Engineer: The target is a PIN domain-containing protein: MSDELILIDSNLLTYVFDEGEPEKRKICNELVADCWKRKRDIAVSVQNLSEFYVVVTKKISNPIPTKVAKDFIEHIIDFKGWHVLNYNAQTIKSAIGISTKHGIHYWDALLAANMKENNVFSIYTENEKDFKKIPWLKTINPWFL
The starting design is a 63-residue minibinder: MKELRKLLKEFKKEIKKNSRRGQYYFAFLIAFEAFVFDDKDPDEEEIKRYEKLLRKLLKYLKQ

Structure prediction before any mutation:
Amino acid sequence: MSDELILIDSNLLTYVFDEGEPEKRKICNELVADCWKRKRDIAVSVQNLSEFYVVVTKKISNPIPTKVAKDFIEHIIDFKGWHVLNYNAQTIKSAIGISTKHGIHYWDALLAANMKENNVFSIYTENEKDFKKIPWLKTINPWFL
Amino acid sequence: MKELRKLLKEFKKEIKKNSRRGQYYFAFLIAFEAFVFDDKDPDEEEIKRYEKLLRKLLKYLKQ
């Protein structure tokens, strides 16, 4: 109960490799280090990992080699402290409902639907505005911890 | 676990030799150090996975 599973949003994971954001990189490295240290388990969706791959290999100012990104993602998948959340066709139905009901961008709604069906109700994110529209979801902005 | 500690020591050394490339590998170093120094009851399968990955990353660094 007090150690509820918290999901890490894609862009926080990308900051781990973003040389252009040194302060955010430091904070995000500390967040993920808690998982590696077994201080707390962290959830991440397959959607998060997919977005992470594209961003760190193509969009950040100093992209990392694809082989490095692949190895990091595989390490997350294989580590028992990282809970990788999968989704399916039923999740899409739920996401559409969330998106239309709350006026939320579809991709955020899909992530929320994925979280809900896995009983994950908290998210680390800097994108509070969109996620706060979902009443059962707790948002935690790491810049203000 | 003896072999993993030996590999980690070499990994830290190689990262310092090439500080520009070391930026890619810092996130892995955090994970490896957490496992080696903070995991009190490591699973044998996990140890083997870490060793395999660390050997792979050392090859990248030495290229």
How does it sit?

Analyst: Its second helix lies across the target's Phe17, Trp36, Val68 and Phe72, while its third follows the target's Asp71, His75 and Phe79. Each effect described rests on how a predicted interface is rated, so structures and outcomes are computed, not measured. Mutations are always in the binder, and the reference is the best design so far.

Engineer: Take Gln23 to Arg with Phe28 to Thr.

Analyst: Gln23 touches the target's Glu19, and Phe28 its Val68, Asp71 and Phe72. The mutant underperforms in silico. Its placement is uncertain, though threonine probably covers less of that largely nonpolar patch.

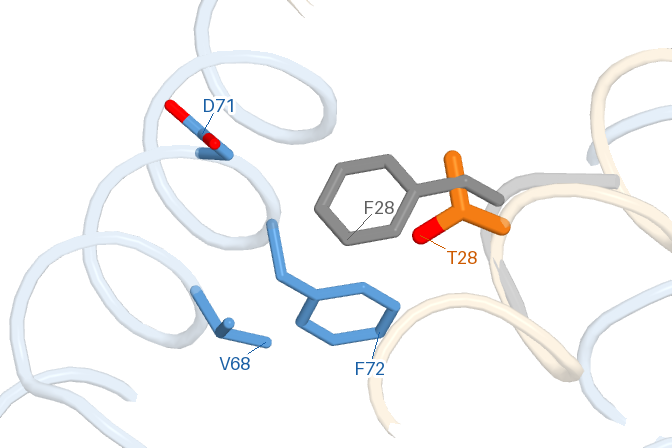
Phe28 to Thr near the target's Val68, Asp71 and Phe72, with the old side chain gray, the new orange and target residues blue. In every panel, a dashed line is a polar contact in that particular model; the text goes by what most predictions agree on, which may be fewer bonds.

Engineer: What about Asp39 to Ala and Glu46 to Ala?

Analyst: These acids form salt bridges with the target's Arg38 and Lys80, respectively. By the model, binding becomes less likely. Neither alanine keeps a steady contact, suggesting that charge pairing helps along this basic edge.

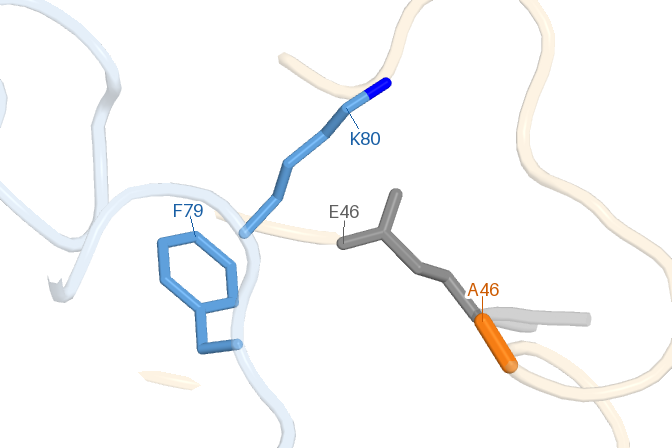
Glu46 to Ala beside the target's Phe79 and Lys80.

Engineer: Ala31 to Asp with Arg49 to Phe?

Analyst: Ala31 rests on the target's Trp36, and Arg49 lies against its Asp78, hydrogen bonding to the backbone. This mutant underperforms badly in silico. No reliable pose emerges; pressing a charge against tryptophan may be costly.

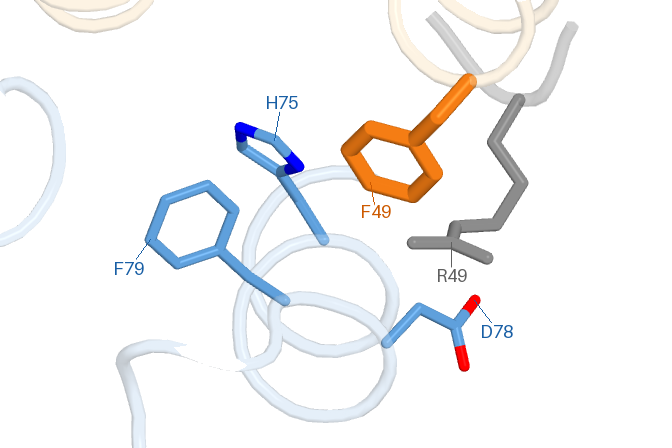
Arg49 to Phe near the target's His75, Asp78 and Phe79.

Engineer: And Phe28 to Ile with Ala34 to Asn?

Analyst: Phe28 covers the target's Val68, Asp71 and Phe72, while Ala34 meets its Trp36 and Lys37. The pair is far less likely to bind, by the model. The pose is unreliable, and either mutation could be responsible.

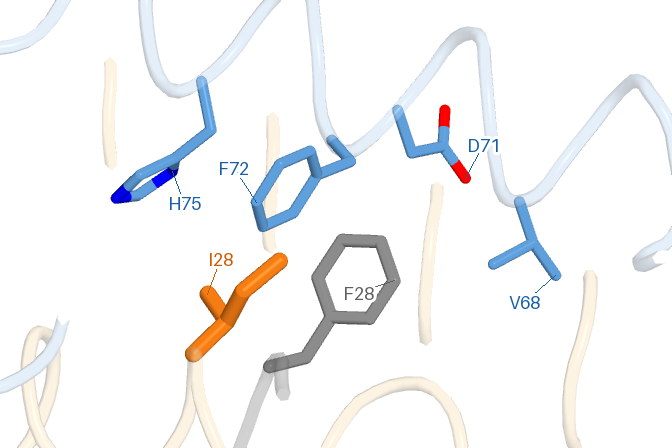
Phe28 to Ile near the target's Val68, Asp71, Phe72 and His75.

Engineer: Consider Tyr24 to Ala, Ala27 to Leu and Phe28 to Tyr.

Analyst: Tyr24 lies on the target's Ile64 and Pro65, Ala27 on its Phe17 and Phe72, and Phe28 on the Val68 patch. In silico, the mutant underperforms by a wide margin. It has no convincing placement; lost packing at 24 or crowding at 27 and 28 might explain that.

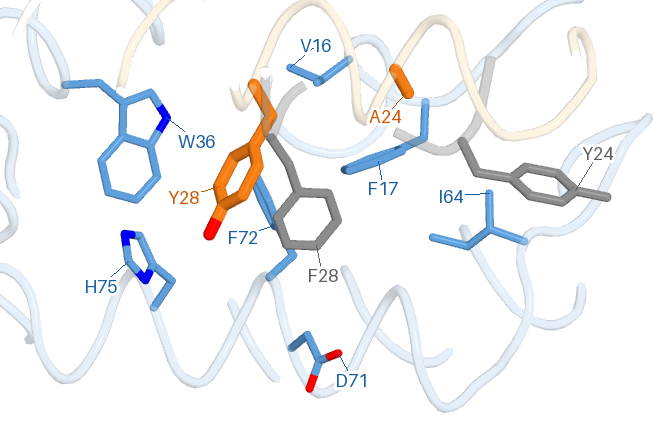
Phe28 to Tyr and Tyr24 to Ala, with the target's Phe17, Ile64, Asp71 and Phe72.

Engineer: How about Glu14 to Leu, Phe26 to Ile and Tyr50 to Phe?

Analyst: Glu14 has no steady partner, Phe26 grazes the target's Asn29, and Tyr50 contacts its His75 and Phe79. The mutant outperforms in silico and becomes the reference. Leu14 stays unengaged, Ile26 brushes the target's Arg25, and Phe50 keeps the same partners. The binder's Phe28 gains the target's Phe17, and its Phe35 and Glu46 gain Phe79. Dropping the hydroxyl may suit this aromatic surface, but no mutation is isolated.

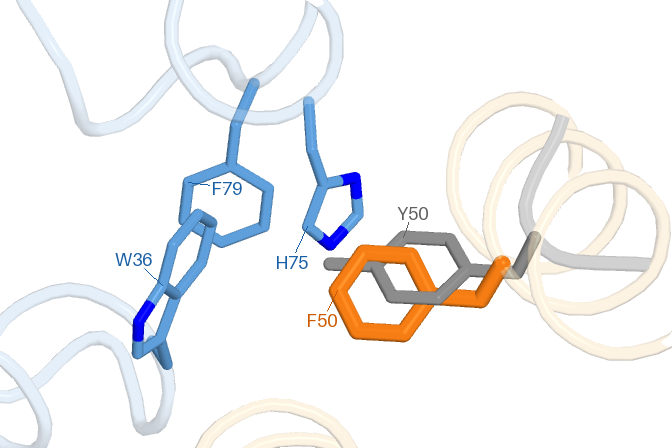
Tyr50 to Phe beside the target's Trp36, His75 and Phe79.

Engineer: Ala34 to Ile, Phe50 to Leu and Tyr60 to Glu?

Analyst: Ala34 sits against the target's Trp36 and Lys37, Phe50 against its His75 and Phe79, and Tyr60 against its Lys67. The model makes binding much less likely. No pose is dependable. Both larger residues tried at 34 accompany steep drops, hinting at limited room, though two aromatic rings also disappear here.

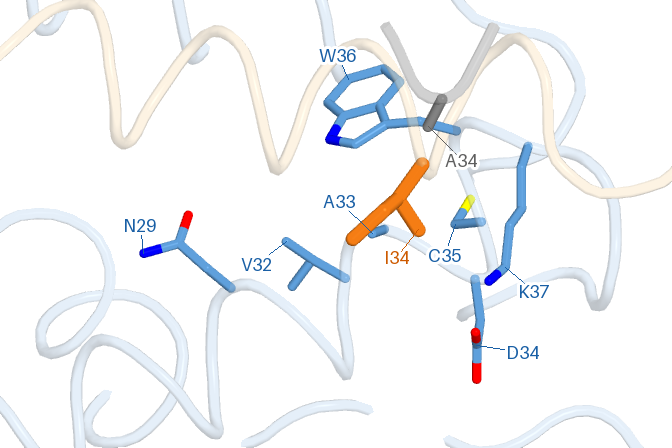
Ala34 to Ile, laid onto the earlier design's pose, near the target's Ala33, Trp36 and Lys37.

Engineer: What happens with Ala27 to Pro and Arg49 to Leu?

Analyst: Ala27 touches the target's Phe17, and Arg49 holds its Asp78. This mutant is more likely to bind, by the model, so both mutations carry forward. Pro27 meets the target's Val16 and Phe17, while Leu49 spans its His75, Asp78 and Phe79. Broader nonpolar packing plausibly outweighs the lost hydrogen bonds and proline's usual cost in a helix.

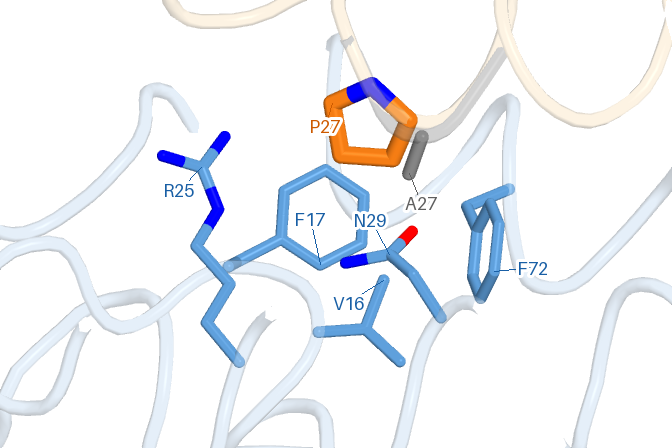
Ala27 to Pro near the target's Val16, Phe17 and Phe72.

Engineer: Take Arg20 to Gln, Ile26 to Met and Asp43 to Asn.

Analyst: Arg20 pairs with the target's Glu19 and Asp43 with its Lys80, while Ile26 skims its Arg25. The mutant underperforms the reference in silico. Gln20 has no lasting partner, Met26 still skims Arg25, and Asn43 only grazes the target's Arg38. The lost salt bridges are the likely cause.

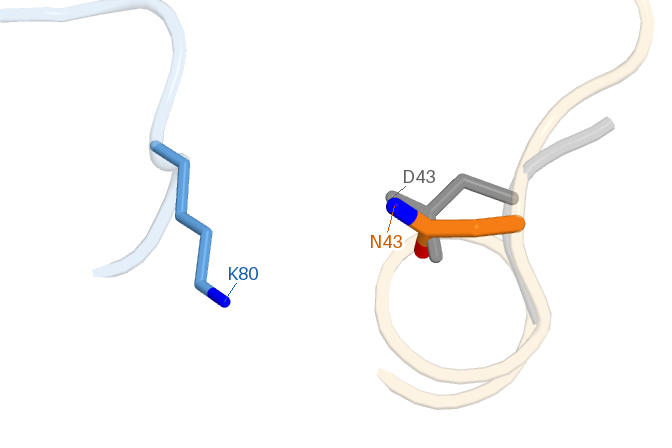
Asp43 to Asn beside the target's Lys80.

Engineer: Tyr24 to Asn, Phe28 to Leu and Leu49 to Ile?

Analyst: On the target, Tyr24 covers Ile64, Pro65 and Val68; Phe28 covers Phe17, Val68, Asp71 and Phe72; and Leu49 covers His75, Asp78 and Phe79. Binding is far less likely, by the model. Asn24 loses Ile64, Leu28 trades Phe17 and Val68 for His75, and Ile49 keeps only Asp78. Packing probably thins in too many places.

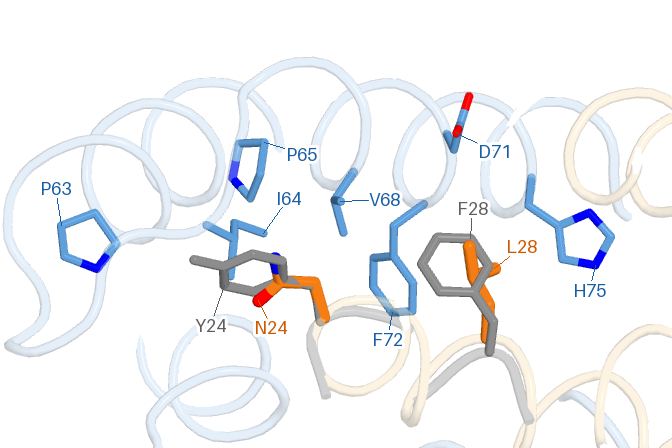
Tyr24 to Asn and Phe28 to Leu, with the target's Ile64, Pro65, Val68 and Phe72.

Engineer: And Phe35 to Met, Asp38 to Glu and Glu46 to Tyr?

Analyst: All three engage the target's Arg38, the acids through salt bridges. Phe35 and Glu46 also touch its Phe79, and Asp38 its Lys37. In silico, this one underperforms. Met35 makes only glancing contacts, Glu38 pairs with Lys37, and Tyr46 lies on the target's Arg38, Phe79 and Lys80. That packing apparently cannot replace the charge pairing with Arg38.

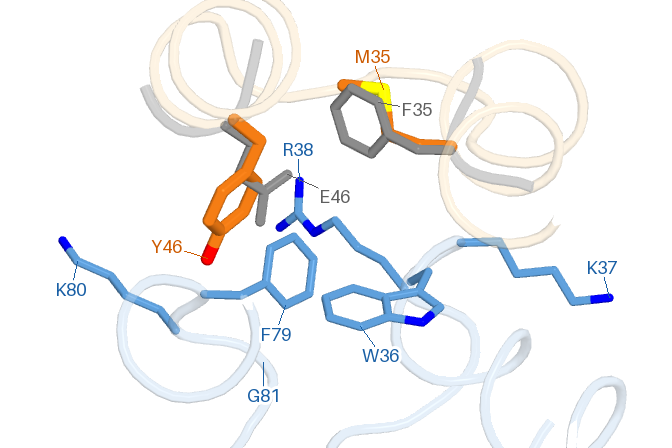
Glu46 to Tyr and Phe35 to Met, with the target's Lys37, Arg38, Phe79 and Lys80.

Engineer: What of Phe28 to Tyr with Ile30 to Arg?

Analyst: Phe28 contacts the target's Phe17, Val68, Asp71 and Phe72, and Ile30 its Asn29. The mutant heavily underperforms in silico. Tyr28 hydrogen bonds to the backbone of Val68 and Phe72 but stops packing against Phe17 and Val68. Arg30 hardly reaches Asn29, and contacts with the target's Arg38 fall away. The added polar groups may disturb the helix's seating.

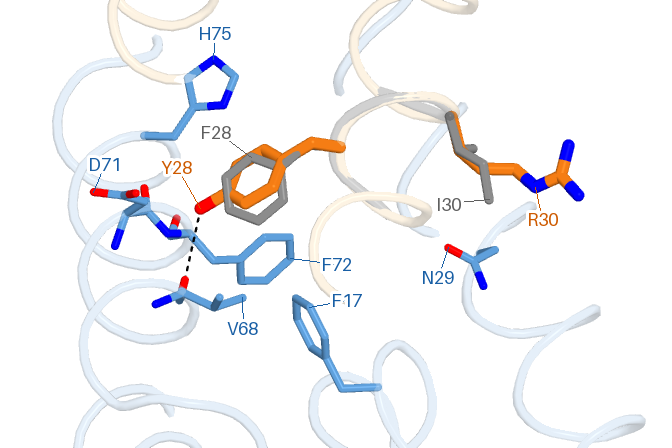
Phe28 to Tyr and Ile30 to Arg, with the target's Phe17, Asn29, Val68 and Phe72.

Engineer: Leu49 to Met and Lys56 to Met?

Analyst: Leu49 rests on the target's His75, Asp78 and Phe79. Lys56 pairs with its Asp71 and Glu74, though its Lys67 and Lys70 are close. By the model, the mutant is less likely to bind. Met49 keeps leucine's partners while Met56 has none, so the salt bridges seem worth the nearby repulsion.

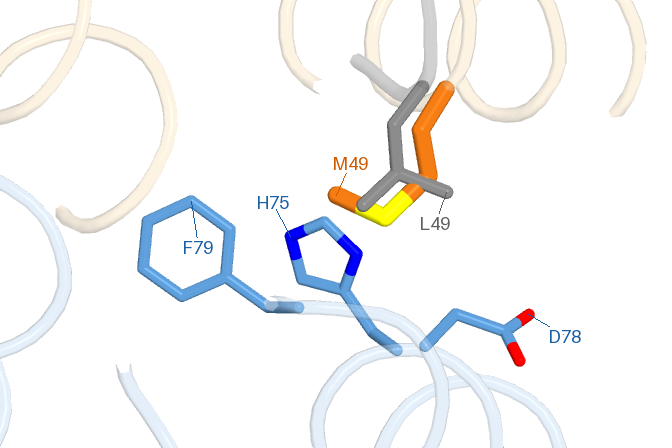
Leu49 to Met beside the target's His75, Asp78 and Phe79.

Engineer: Consider Ala31 to Val, Asp41 to Glu and Tyr60 to Phe.

Analyst: Ala31 touches the target's Trp36, Asp41 makes a backbone hydrogen bond with its Arg38, and Tyr60 lies on its Lys67. The combination underperforms in silico. Val31 and Phe60 keep their partners. Glu41 loses the bond, but the binder's Lys40 gains one, so the contacts offer no clear explanation.

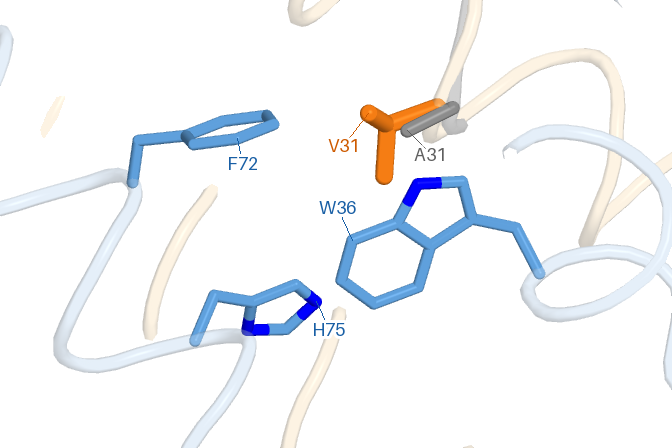
Ala31 to Val near the target's Trp36, Phe72 and His75.

Engineer: How does Phe28 to Ile fare with Glu46 to Asp?

Analyst: Phe28 spans the target's Phe17, Val68, Asp71 and Phe72, while Glu46 pairs with its Arg38 and touches its Phe79. Binding is more likely, by the model, making this the reference. Ile28 keeps Asp71 and Phe72, and Asp46 retains both partners. The binder's Phe32 gains the target's His75, while its Phe35 loses contact. The gain is not readily explained, but it casts suspicion on Asn34 in the earlier Ile28 mutant, although the backgrounds differ.

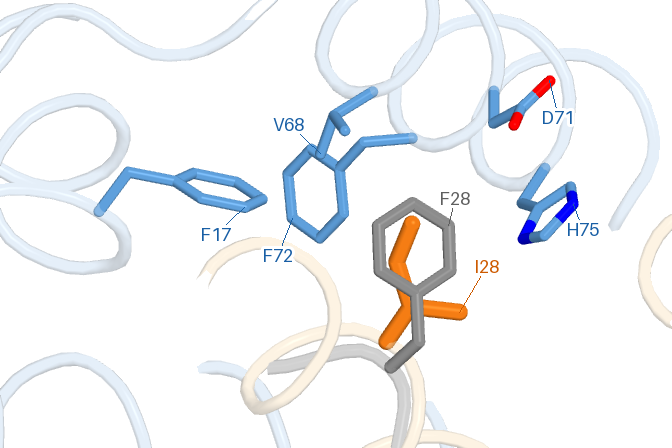
Phe28 to Ile near the target's Phe17, Val68, Asp71, Phe72 and His75.

Engineer: Ile28 to Thr, Glu45 to Lys and Leu53 to Asp?

Analyst: Ile28 meets the target's Asp71 and Phe72, Glu45 pairs with its Lys80, and Leu53 rests on its His75. The mutant underperforms in silico. Thr28 only brushes Phe72, Lys45 has no steady partner, and Asp53 hydrogen bonds to His75. That bond probably cannot repay the lost packing and charge pairing.

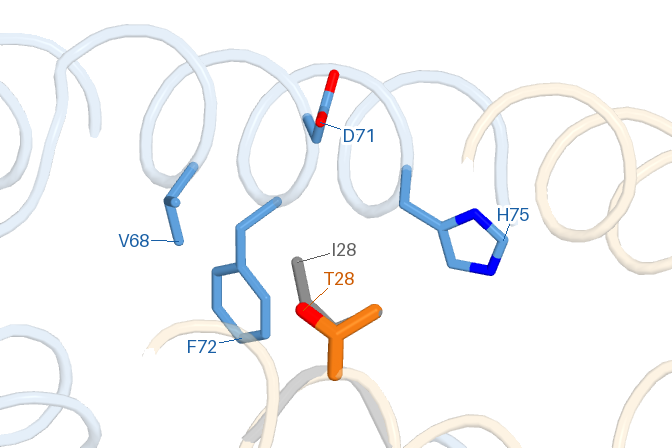
Ile28 to Thr near the target's Val68, Asp71, Phe72 and His75.

Engineer: Which design is best overall?

Analyst: The one carrying Leu14, Ile26, Pro27, Ile28, Asp46, Leu49 and Phe50. It far outperforms the start in silico, with a confidently predicted interface.
Its sequence is: MKELRKLLKEFKKLIKKNSRRGQYYIPILIAFEAFVFDDKDPDEEDIKLFEKLLRKLLKYLKQ

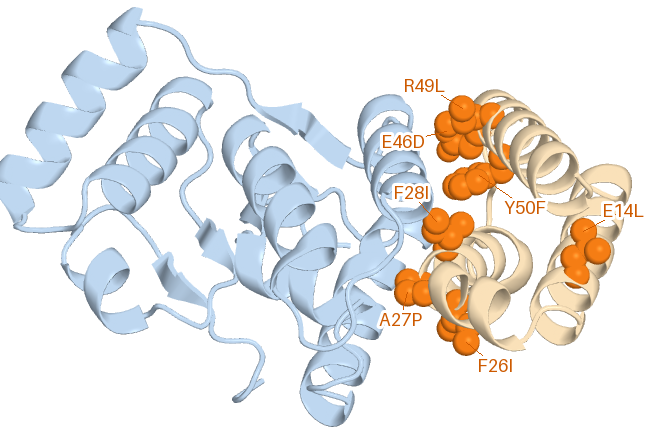
The final complex, with the target pale blue, the binder pale orange and side chains that differ from the start as orange spheres.

Engineer: What does this target want from a binder?

Analyst: The predictions favor a nonpolar center: Tyr24 on the target's Ile64, Pro65 and Val68, Pro27 on its Val16 and Phe17, Ile28 on its Phe72, and Leu49, Phe50 and Leu53 across its Trp36, His75 and Phe79. Around that, they favor acids at binder positions 43, 45 and 46 facing the target's Arg38 and Lys80, and Lys56 facing its Glu74. They lean against enlarging the binder's Ala31 or Ala34, shrinking Tyr24, placing threonine or tyrosine at 28, and removing salt bridges. Since every mutant combines mutations, each single-position preference remains an inference.